This review concerns an 84-residue minibinder, two long helices joined by a short loop, modelled against a mycobacterial (Mycobacteriales) protein of the cAMP-binding family that includes catabolite gene activator and the regulatory subunit of cAMP-dependent protein kinase. The sequence used may be one domain of the full protein. Structures and binding outcomes alike are computed here; none has been measured.

Target sequence: MNSPASEPDPSVAGLDPEHLRVLLGLSRLVEFAAGASVFREGAPADRLWVVHHGLVQLHTHVPGRGDVPIDTVGAGDLLGWSWMTAPYQWHFAATALSASLAHEIDAAALRESSEADPVFGYAVACALSGALLDRLQATRARLLDLYATPDAGSQRTTAASPVTT
Starting design: MDEDELIFIKLMLKDYRFNYKPMKKIKAKGDHFNGEGNKILKPLFKKFKKELKEFVKEIRKLVGDDDDEEIEELIEELLEILDE

Structure prediction before any mutation:
């Protein structure tokens, strides 16, 4: 039976439409109200999401500082990959910044489907690898942007504009 | 460099240290499953490894050797992992 009509655009989550359909076929739609916890730091990591709509913030608690924002993910992004390796606990917390809708996939179901269909499993592995690389590139761009701030007024360079990734 | 920036840098270095082993595992699994698994995953892993190494070296320049002992320890650990 086909999934509901909420099928995302092609190449969402770094997957072509055929493999995205298989992934979302393992999923259920879930809603998060603004301010709702998606997952808590240190809790068991047993699933992942493809964000359909909304904004979700990754954050972590730093003693003496409170919650520190790490990143924000939105429509089309993968969320949550700590389930891939021991100790299978969320490395960060995630909180919905706005009302959000996401496809939730059980990690065990994904693992079983990937083992049963190695071509699909390979596509998912590629998507996860791409997402990790994208996050590294975003982090570097953010730090380079901090260097372009005016406290170093003699360093007027446009090299800190990595907009064409 | 202010305190918030140093905290962000530490969190990112720890996150990437944590994620490096799974990335290696993903690449190795792709090789196993289809014989051509290296066609996409091998270049992605090589690029991830190269860019992480560049990022770590950029951080070392940014922070300096004496500014934060924890960052220097994380940098040394990551460079060791990435090189051997």
């Amino acid at each position: 039976m086909n999934s509901p009509a909420s099928e995302p655009d092609p190449s969402v989550a770094g997957l072509d439409p055929e493999h995205l359909r298989v992934l979302l076929g393992l999923s259920r739609l879930v809603e998060f109200a603004a301010g709702a916890s998606v997952f808590r730091e240190g809790a068991p990591a047993d699933r992942l999401w493809v964000v359909h709509h909304g904004l979700v913030q990754l954050h972590t608690h730093v003693p003496g500082r409170g919650d520190v924002p790490i990143d924000t993910v939105g429509a089309g992004d993968l969320l949550g990959w700590s389930w891939m390796t021991a100790p299978y606990q969320w490395h960060f917390a995630a909180t919905a910044l706005s009302a959000s809708l996401a496809h939730e996939i059980d990690a065990a179901a994904l693992r079983e489907s990937s083992e049963a269909d190695p071509v699909f499993g390979y596509a998912v592995a590629c998507a996860l690898s791409g997402a990790l690389l994208d996050r590294l590139q975003a982090t570097r761009a953010r730090l380079l942007d901090l260097y372009a701030t005016p406290d170093a007024g003699s360093q007027r360079t446009t090299a800190a504009s990595p907009v064409t990734t | 460099m202010d305190e918030d920036e140093l905290i962000f840098i530490k969190l990112m270095l720890k996150d990437y240290r944590f994620n490096y082993k799974p990335m290696k595992k993903i690449k190795a699994k792709g090789d196993h499953f289809n014989g051509e698994g290296n066609k996409i995953l091998k270049p992605l892993f090589k690029k991830f490894k190269k860019e992480l190494k560049e990022f770590v070296k950029e951080i070392r320049k940014l922070v300096g050797d004496d500014d934060d002992e924890e960052i220097e320890e994380l940098i040394e650990e990551l460079l060791e992992i990435l090189d051997e």

In the starting model, helix 1 of the binder runs along the target with acidic Glu3 and Asp4 at one end, both in salt bridges with the target's Arg65. Ile7 and Leu11 follow, lying against strand residues such as Val62, Val68 and Ile70. Further along, Met23 and Ile26 face the target's helices around Met84, Ala125, Ser129 and Leu132, and Phe33 meets Pro118. Helix 2 returns beside it: Ile40 and Leu41 sit at Tyr122, Phe48 lies over Leu132, Leu133 and Leu136, and Glu58 pairs with Arg140. Each trial below changes the working design, meaning the best version so far, and a mutation is kept only if the prediction improves.

Trial 1 puts serine in place of Ile26, on helix 1. The isoleucine rests against the target's Met84 and Ala125. For this mutation, the model expects binding to fall, by a plain margin, so Ile26 stays. The variant's pose is not trustworthy enough to read contacts for the serine. A likely reason is that a small, polar side chain cannot replace the greasy surface that isoleucine offers to Met84 and Ala125.

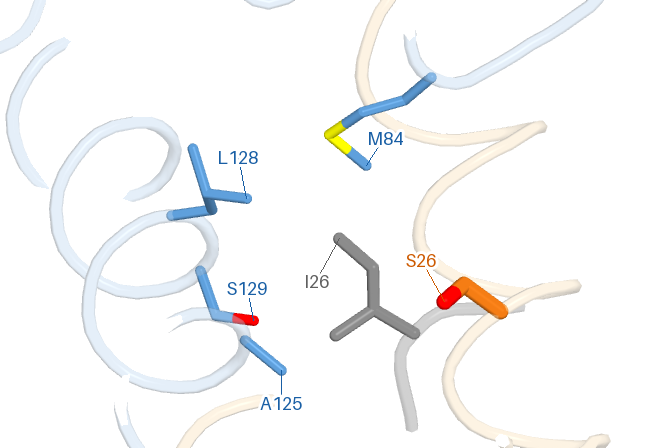
Serine in place of Ile26, laid onto the earlier pose, with the old side chain in gray, the new one in orange and target residues Met84, Ala125, Leu128 and Ser129 in blue. The close-ups each come from a single predicted structure, whose polar contacts are dashed; the text counts only contacts that most of the models share.

Trial 2 makes two mutations on helix 1: lysine in place of Tyr16 and leucine in place of Met23. Tyr16 lies against the target's Leu136 and Thr139, and its side chain hydrogen-bonds to Thr139 and to the backbone of Arg135 and Leu136. Met23 covers Ser129 and Leu132. Looking at the pair, the predicted binding verdict is strongly unfavorable, and the working design is unchanged. The model places neither new side chain reliably. Lysine gives up an aromatic ring and brings positive charge near Arg135, which may hurt, but the two mutations cannot be separated.

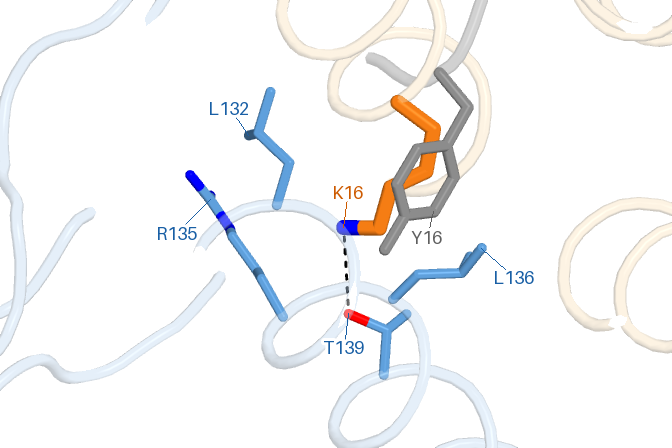
Lysine in place of Tyr16, beside target residues Leu132, Arg135, Leu136 and Thr139.

Trial 3 returns to Met23 alone, with asparagine in its place. The methionine again covers the target's Ser129 and Leu132. Against the target, the asparagine variant is predicted to perform far worse than the working design, which keeps its methionine. No dependable contacts can be read for Asn23. The inference is simple: a shorter, polar side chain is a poor substitute for a long, nonpolar one facing Leu132.

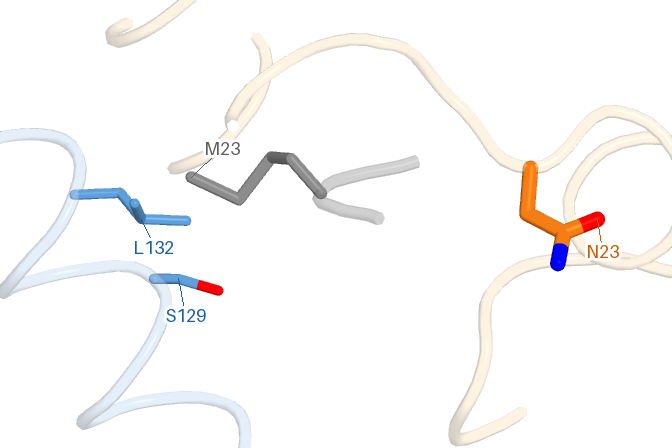
Asparagine in place of Met23, laid onto the earlier pose, beside target residues Ser129 and Leu132.

Trial 4 places glutamine in place of Ile7, near the start of helix 1, where the isoleucine lies on the target's Val62 and the side chain of Arg65. Against the working design, this mutation is predicted to leave the binder a plainly poorer binder, and it is not carried forward. Gln7 holds no lasting contact with the target. Elsewhere, Ile9 loses its packing on Leu143 and Leu41 its packing on Ala125. Glutamine is similar in reach but polar, so it probably gains little from sitting beside Val62.

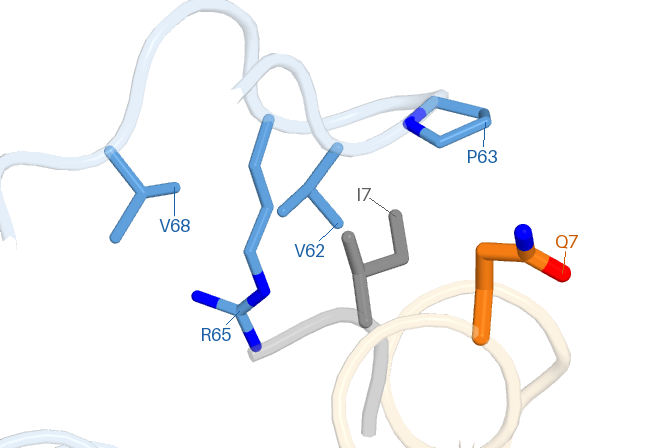
Glutamine in place of Ile7, near target residues Val62, Pro63, Arg65 and Val68.

Trial 5 combines serine in place of Glu3 with isoleucine in place of Phe33, at opposite ends of helix 1. Glu3 forms a salt bridge with the target's Arg65, and Phe33 packs against Pro118. Applied to the working design, the pair is predicted to be binding-neutral, and the working design stays as it is. Ser3 still reaches Arg65, now through a hydrogen bond, and Ile33 rests on Tyr122 instead of Pro118. Each new residue thus keeps some contact of a suitable kind, which may be why little changes, though opposing effects could also cancel.

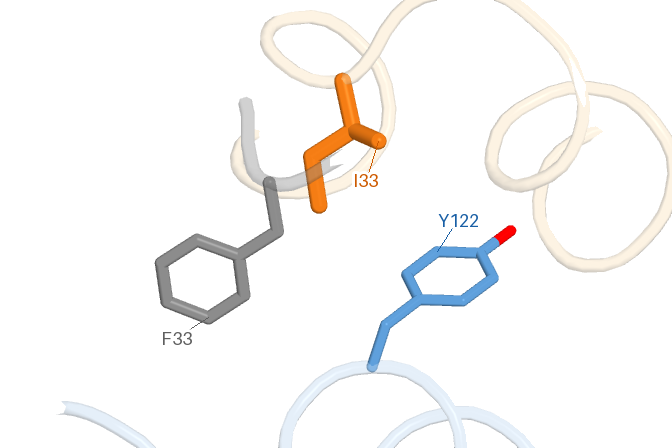
Isoleucine in place of Phe33, with the old binder laid onto the new pose, beside target residue Tyr122.

Trial 6 moves to the end of helix 2, with isoleucine in place of Glu58 and phenylalanine in place of Leu62. Glu58 makes a salt bridge with the target's Arg140, while Leu62 packs on Tyr147. For this double mutation, the model expects binding to fall plainly, and neither change is kept. The new side chains have no reliable placement. Isoleucine cannot pair with a positive charge, so losing the partner of Arg140 is a reasonable suspect, but the Leu62 change has not been tested apart from it.

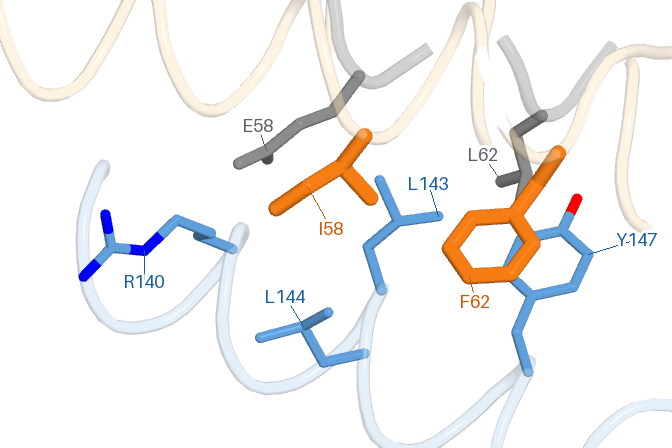
Isoleucine in place of Glu58 and phenylalanine in place of Leu62, near target residues Arg140, Leu143, Leu144 and Tyr147.

Trial 7 sets leucine in place of Glu5, on helix 1, and isoleucine in place of Lys39, in the loop. Glu5 has no steady contact with the target, and Lys39 comes only loosely near Tyr122. Looking at the two together, the predicted binding verdict is neutral, so both originals remain. Leu5 does find Tyr147, the backbone of Ile39 hydrogen-bonds to Tyr122, and Phe33 also gains packing there. Against that, Tyr16 loses its hydrogen bond to the backbone of Arg135. The gains and the loss may offset one another.

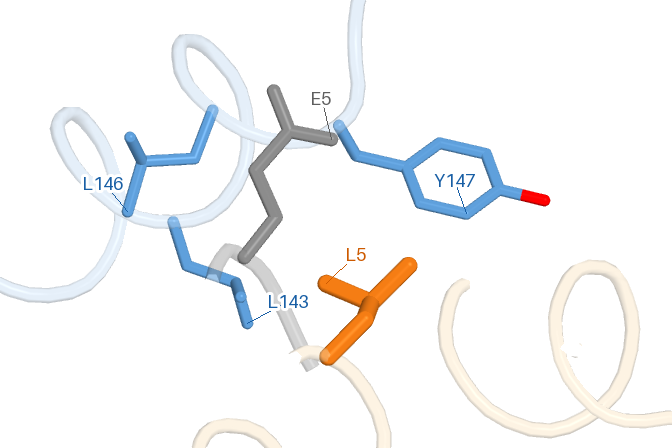
Leucine in place of Glu5, near target residues Leu143, Leu146 and Tyr147.

Trial 8 removes two acids from helix 1, with isoleucine in place of Asp4 and serine in place of Asp15. Asp4 is in a salt bridge with the target's Arg65; Asp15 forms another with Arg135 and also packs on His91 and Phe92. Against the target, this variant is predicted to perform far worse than the working design, which therefore keeps both acids. The model offers no confident contacts for either replacement. Neither isoleucine nor serine carries the negative charge that pairs with these arginines, a likely cause, though the share of each position is unknown.

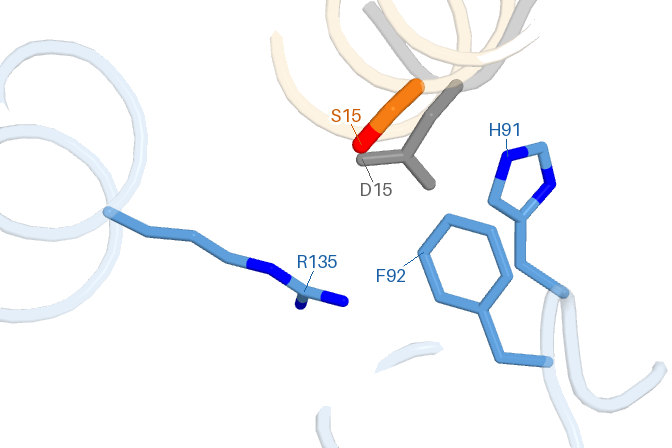
Serine in place of Asp15, beside target residues His91, Phe92 and Arg135.

Trial 9 tries leucine in place of Phe8, on helix 1. The phenylalanine lies against the target's Arg142 and Leu143. Against the working design, the mutation is predicted to leave the binder essentially unchanged in strength, and Phe8 stays. Leu8 keeps Leu143 but gives up Arg142. Nearby, Met12 trades Ile70 for Arg140, Asp15 picks up Leu136, and Tyr16 loses its hydrogen bonds to the backbone of Arg135 and Leu136. Leucine is still nonpolar, which probably lets it satisfy Leu143 well enough.

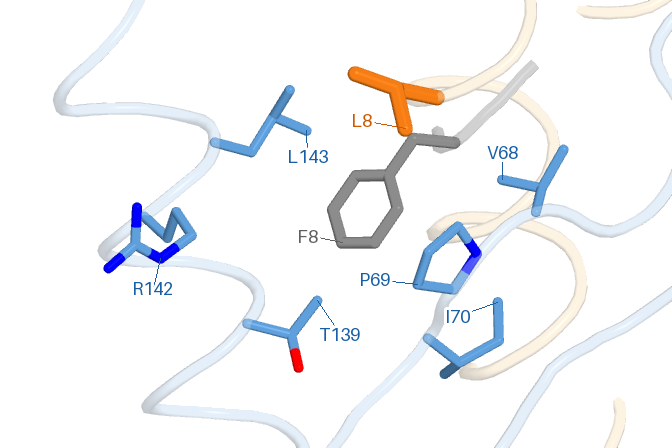
Leucine in place of Phe8, near target residues Val68, Pro69, Ile70, Thr139, Arg142 and Leu143.

Trial 10 puts tyrosine in place of the same Phe8, together with methionine in place of Lys29, also on helix 1. Phe8 touches the target's Arg142 and Leu143, as before, while Lys29 has no steady contact. Applied to the working design, the pair is predicted to favor binding by a plain margin, and both mutations are carried forward. Tyr8 now packs on Val68 and Leu146, and Met29 lies loosely near Met84 and Ala125. Ile9 gains Tyr147, Met12 exchanges Ile70 for Leu143, and Lys25 gains Met84, though Tyr16 loses hydrogen bonds to Thr139 and the backbone of Arg135. Tyrosine keeps an aromatic ring against nonpolar neighbors, which may help; how much Met29 adds is unresolved.

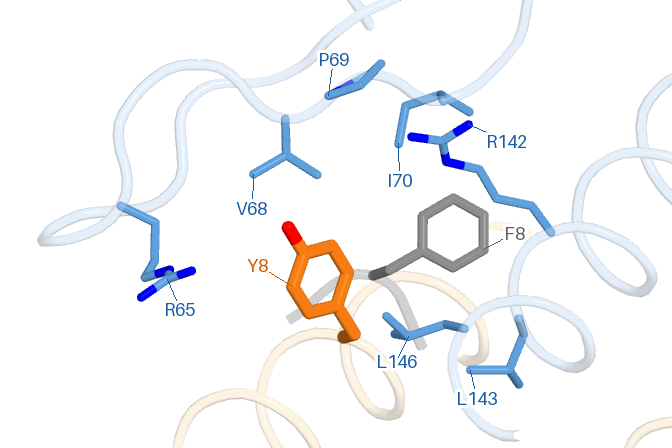
Tyrosine in place of Phe8, near target residues Arg65, Val68, Pro69, Ile70, Arg142, Leu143 and Leu146.

Trial 11 reverses a charge on helix 2, with lysine in place of Glu51. In the working design this glutamate hydrogen-bonds to and packs on the target's Gln137, and forms a salt bridge with Arg140. For this mutation, the model expects binding to rise plainly, and Lys51 joins the working design. Its own contact is thin, a light touch on Gln137. Asn38 gains a hydrogen bond to Tyr122, while Glu58 loses packing on Leu144 but can still pair with Arg140. The contacts do not explain the improvement.

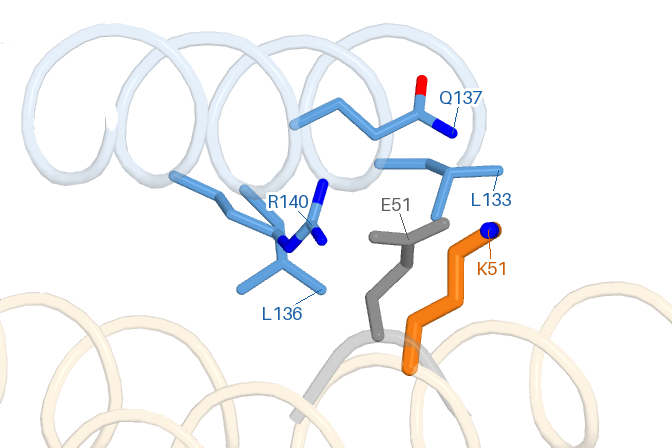
Lysine in place of Glu51, near target residues Leu133, Leu136, Gln137 and Arg140.

Trial 12 has methionine in place of Tyr8 and tyrosine in place of Glu58. In the working design Tyr8 packs on the target's Leu146, and Glu58 holds its salt bridge with Arg140. Looking at this pair, the predicted binding verdict is plainly unfavorable, and the working design keeps both residues. Met8 shifts to Val68, and Tyr58 rests on Leu144. Both new side chains therefore find nonpolar partners, but the charge pairing with Arg140 is gone, which may outweigh them. The trial cannot say which mutation costs more.

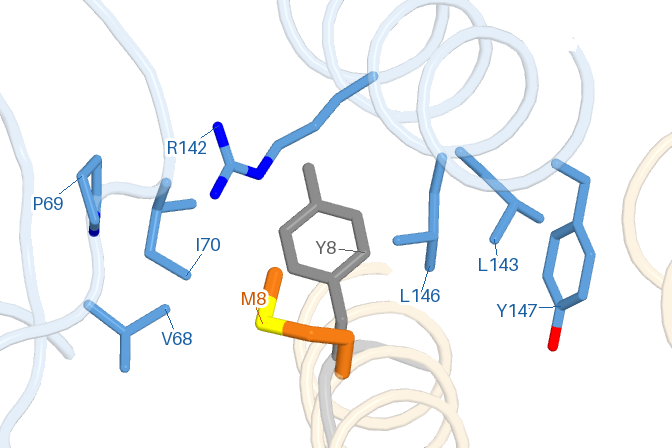
Methionine in place of Tyr8, near target residues Val68, Pro69, Ile70, Arg142, Leu143, Leu146 and Tyr147.

Trial 13 tests arginine in place of Phe33, near the end of helix 1. Phe33 is now well buried in the working design, touching the target's Ser114, Glu115, Pro118, Gly121 and Tyr122. Against the target, the arginine variant is predicted to perform far worse than the working design, so Phe33 remains. Arg33 keeps only Pro118. Lys25 gains a hydrogen bond to the backbone of Met84, but Pro22 loses Trp81, His32 loses its hydrogen bond to Glu115, and Asn34 loses Tyr122. A charged side chain is likely a poor fit where an aromatic ring was largely enclosed.

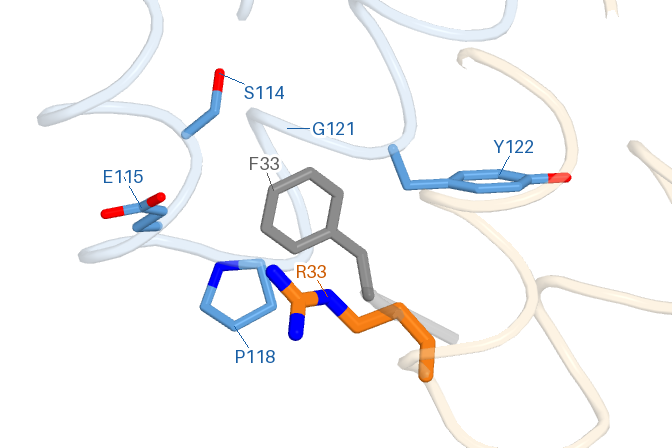
Arginine in place of Phe33, near target residues Ser114, Glu115, Pro118, Gly121 and Tyr122.

Trial 14 pairs alanine in place of Tyr8 with isoleucine in place of Phe33. Tyr8 lies on the target's Leu146, and Phe33 fills the same five-residue site as in the previous trial. Against the working design, the pair is predicted to leave a much poorer binder, and it is dropped. Neither new side chain has a credible placement. Both changes remove an aromatic ring, and alanine leaves very little side chain at all, so lost contact area is the natural suspicion. Which position matters more stays open.

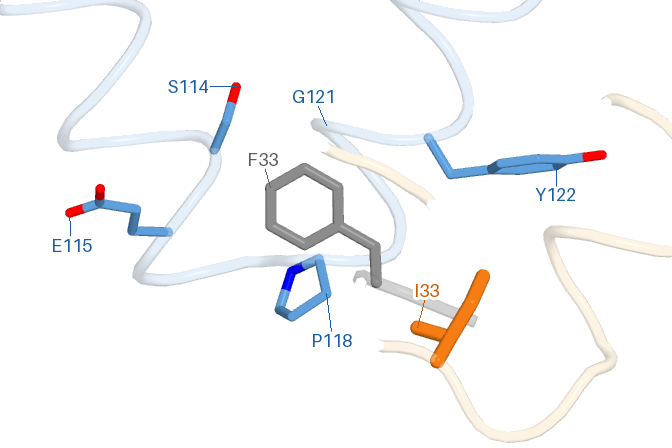
Isoleucine in place of Phe33, near target residues Ser114, Glu115, Pro118, Gly121 and Tyr122.

Trial 15 puts phenylalanine in place of Glu5, which only lightly meets the target's Leu146 and Tyr147. Applied to the working design, this mutation is predicted to disfavor binding strongly, and Glu5 stays. Phe5 itself packs on Leu143 and Tyr147, yet Ile7 loses Arg65, Ile59 loses Leu143, and Pro22 loses Trp81. The bulky ring perhaps wins its own contacts at its neighbors' expense.

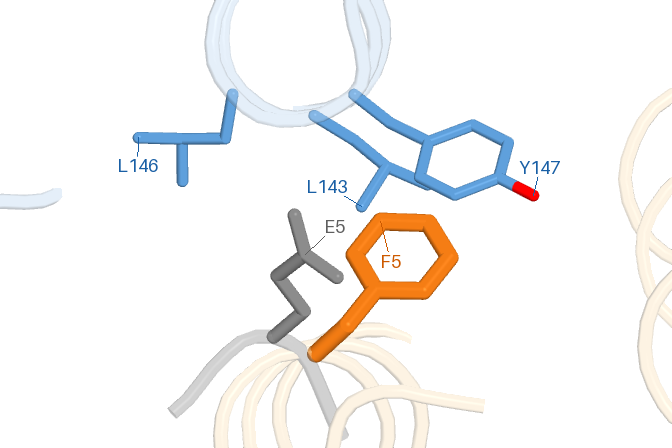
Phenylalanine in place of Glu5, near target residues Leu143, Leu146 and Tyr147.

Trial 16 changes charge on both helices, with glutamate in place of Lys25 and leucine in place of Glu58. Lys25 packs along the target's Met84 and Thr85; Glu58 pairs with Arg140. For this double mutation, the model expects binding to fall sharply, and the working design is untouched. Glu25 keeps only Thr85, and Leu58 settles on Leu143 and Leu144. Asn19 loses its hydrogen bond to Trp81, and the backbone of Ile40 loses its own to Tyr122. Leucine's new packing evidently does not make up for the whole change; the lost charge pair with Arg140 may contribute.

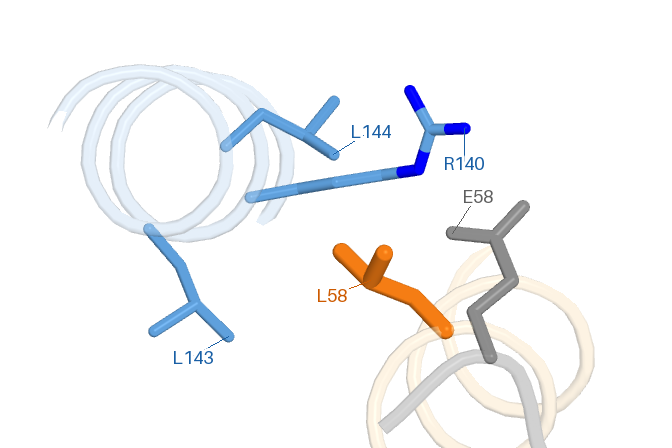
Leucine in place of Glu58, near target residues Arg140, Leu143 and Leu144.

Trial 17 places tyrosine in place of Phe48, in the middle of helix 2, where the phenylalanine lies over the target's Leu132, Leu133 and Leu136. Looking at this mutation, the predicted binding verdict is plainly favorable, and Tyr48 is carried forward. It rests on the same three leucines. Tyr8 also gains Arg142, Tyr16 a hydrogen bond to Thr139, and the backbone of Leu41 one to Tyr122. Because the ring keeps its own contacts, the benefit may come from these gains elsewhere.

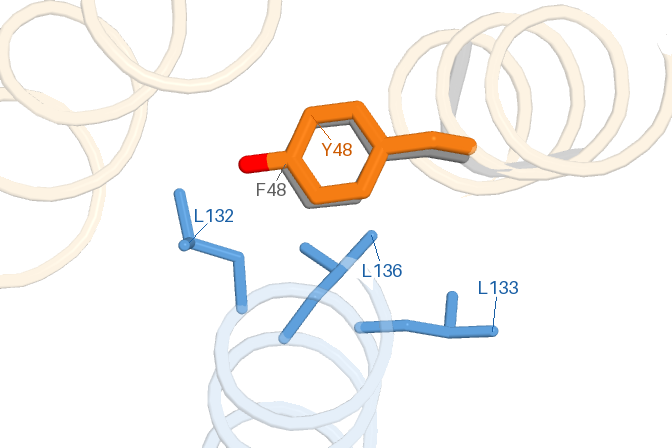
Tyrosine in place of Phe48, near target residues Leu132, Leu133 and Leu136.

Trial 18 sets leucine in place of Met12 and leucine in place of Ile26, both on helix 1. Met12 packs on the target's Ile70 and Thr139; Ile26 packs on Met84, Ala125, Leu128 and Ser129. Against the target, this variant is predicted to perform plainly better than the working design, and both leucines are adopted. Leu12 keeps Thr139 and exchanges Ile70 for Leu143, while Leu26 holds all four of its predecessor's contacts. The side chain of Tyr8 also gains a hydrogen bond to the backbone of Ile70. Both positions stay nonpolar, which suits these surfaces, but the credit cannot be divided.

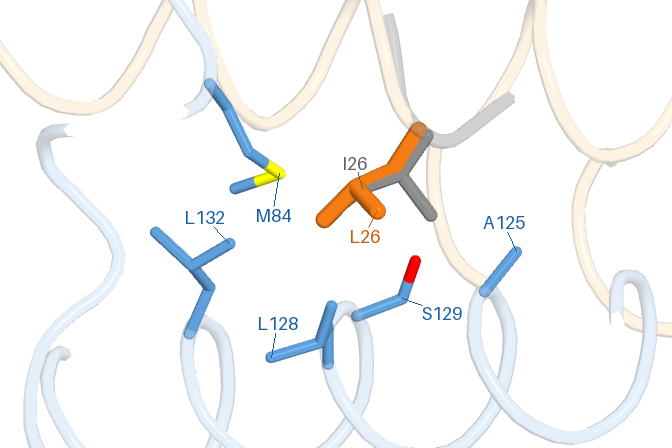
Leucine in place of Ile26, near target residues Met84, Ala125, Leu128, Ser129 and Leu132.

That version is the overall best, predicted to bind far more strongly than the starting design. It carries Tyr8, Leu12, Leu26, Met29, Tyr48 and Lys51.

Final design: MDEDELIYIKLLLKDYRFNYKPMKKLKAMGDHFNGEGNKILKPLFKKYKKKLKEFVKEIRKLVGDDDDEEIEELIEELLEILDE

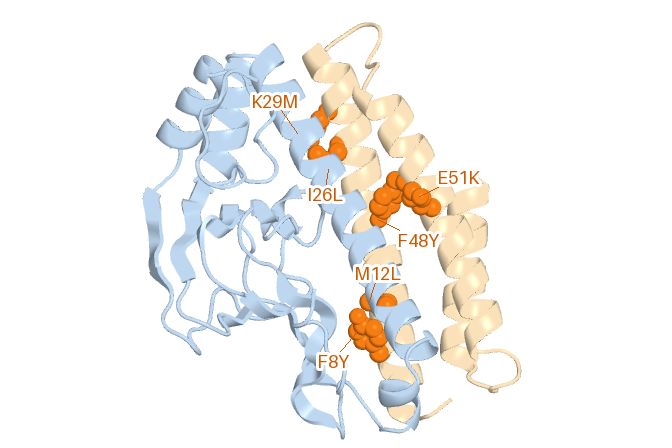
The whole final complex, with the target in pale blue, the binder in pale orange and the side chains that differ from the start as orange spheres.

Taken together, the predictions favor a binder with a nonpolar stripe and acids placed at its edges. On helix 1, position 7 wants isoleucine rather than glutamine beside Val62, and position 23 wants methionine rather than asparagine over Ser129 and Leu132. Position 26 needs a nonpolar side chain against Met84 and Ala125: serine does poorly, and leucine does well alongside Leu12. Position 33 is best left as phenylalanine. Arginine there is strongly disfavored, while isoleucine looks neutral in one pairing and poor in another.

Position 8 tolerates leucine, and tyrosine is the favored choice, though it arrived with Met29; methionine and alanine appear only in losing pairs. On helix 2, tyrosine at position 48 keeps the leucine contacts and is favored on its own, as is Lys51, for reasons the contacts leave unclear.

For charge, the safest course is to keep Glu58 facing Arg140, since every pair that replaces it is predicted to lose, and to keep Asp4 and Asp15 for Arg65 and Arg135, with the caveat that they were only removed together. Glu3 seems more replaceable, at least by serine. What to avoid is polar or charged substitution within the nonpolar stripe, and bulk at position 5, where phenylalanine gains contacts of its own and the design is still predicted to weaken.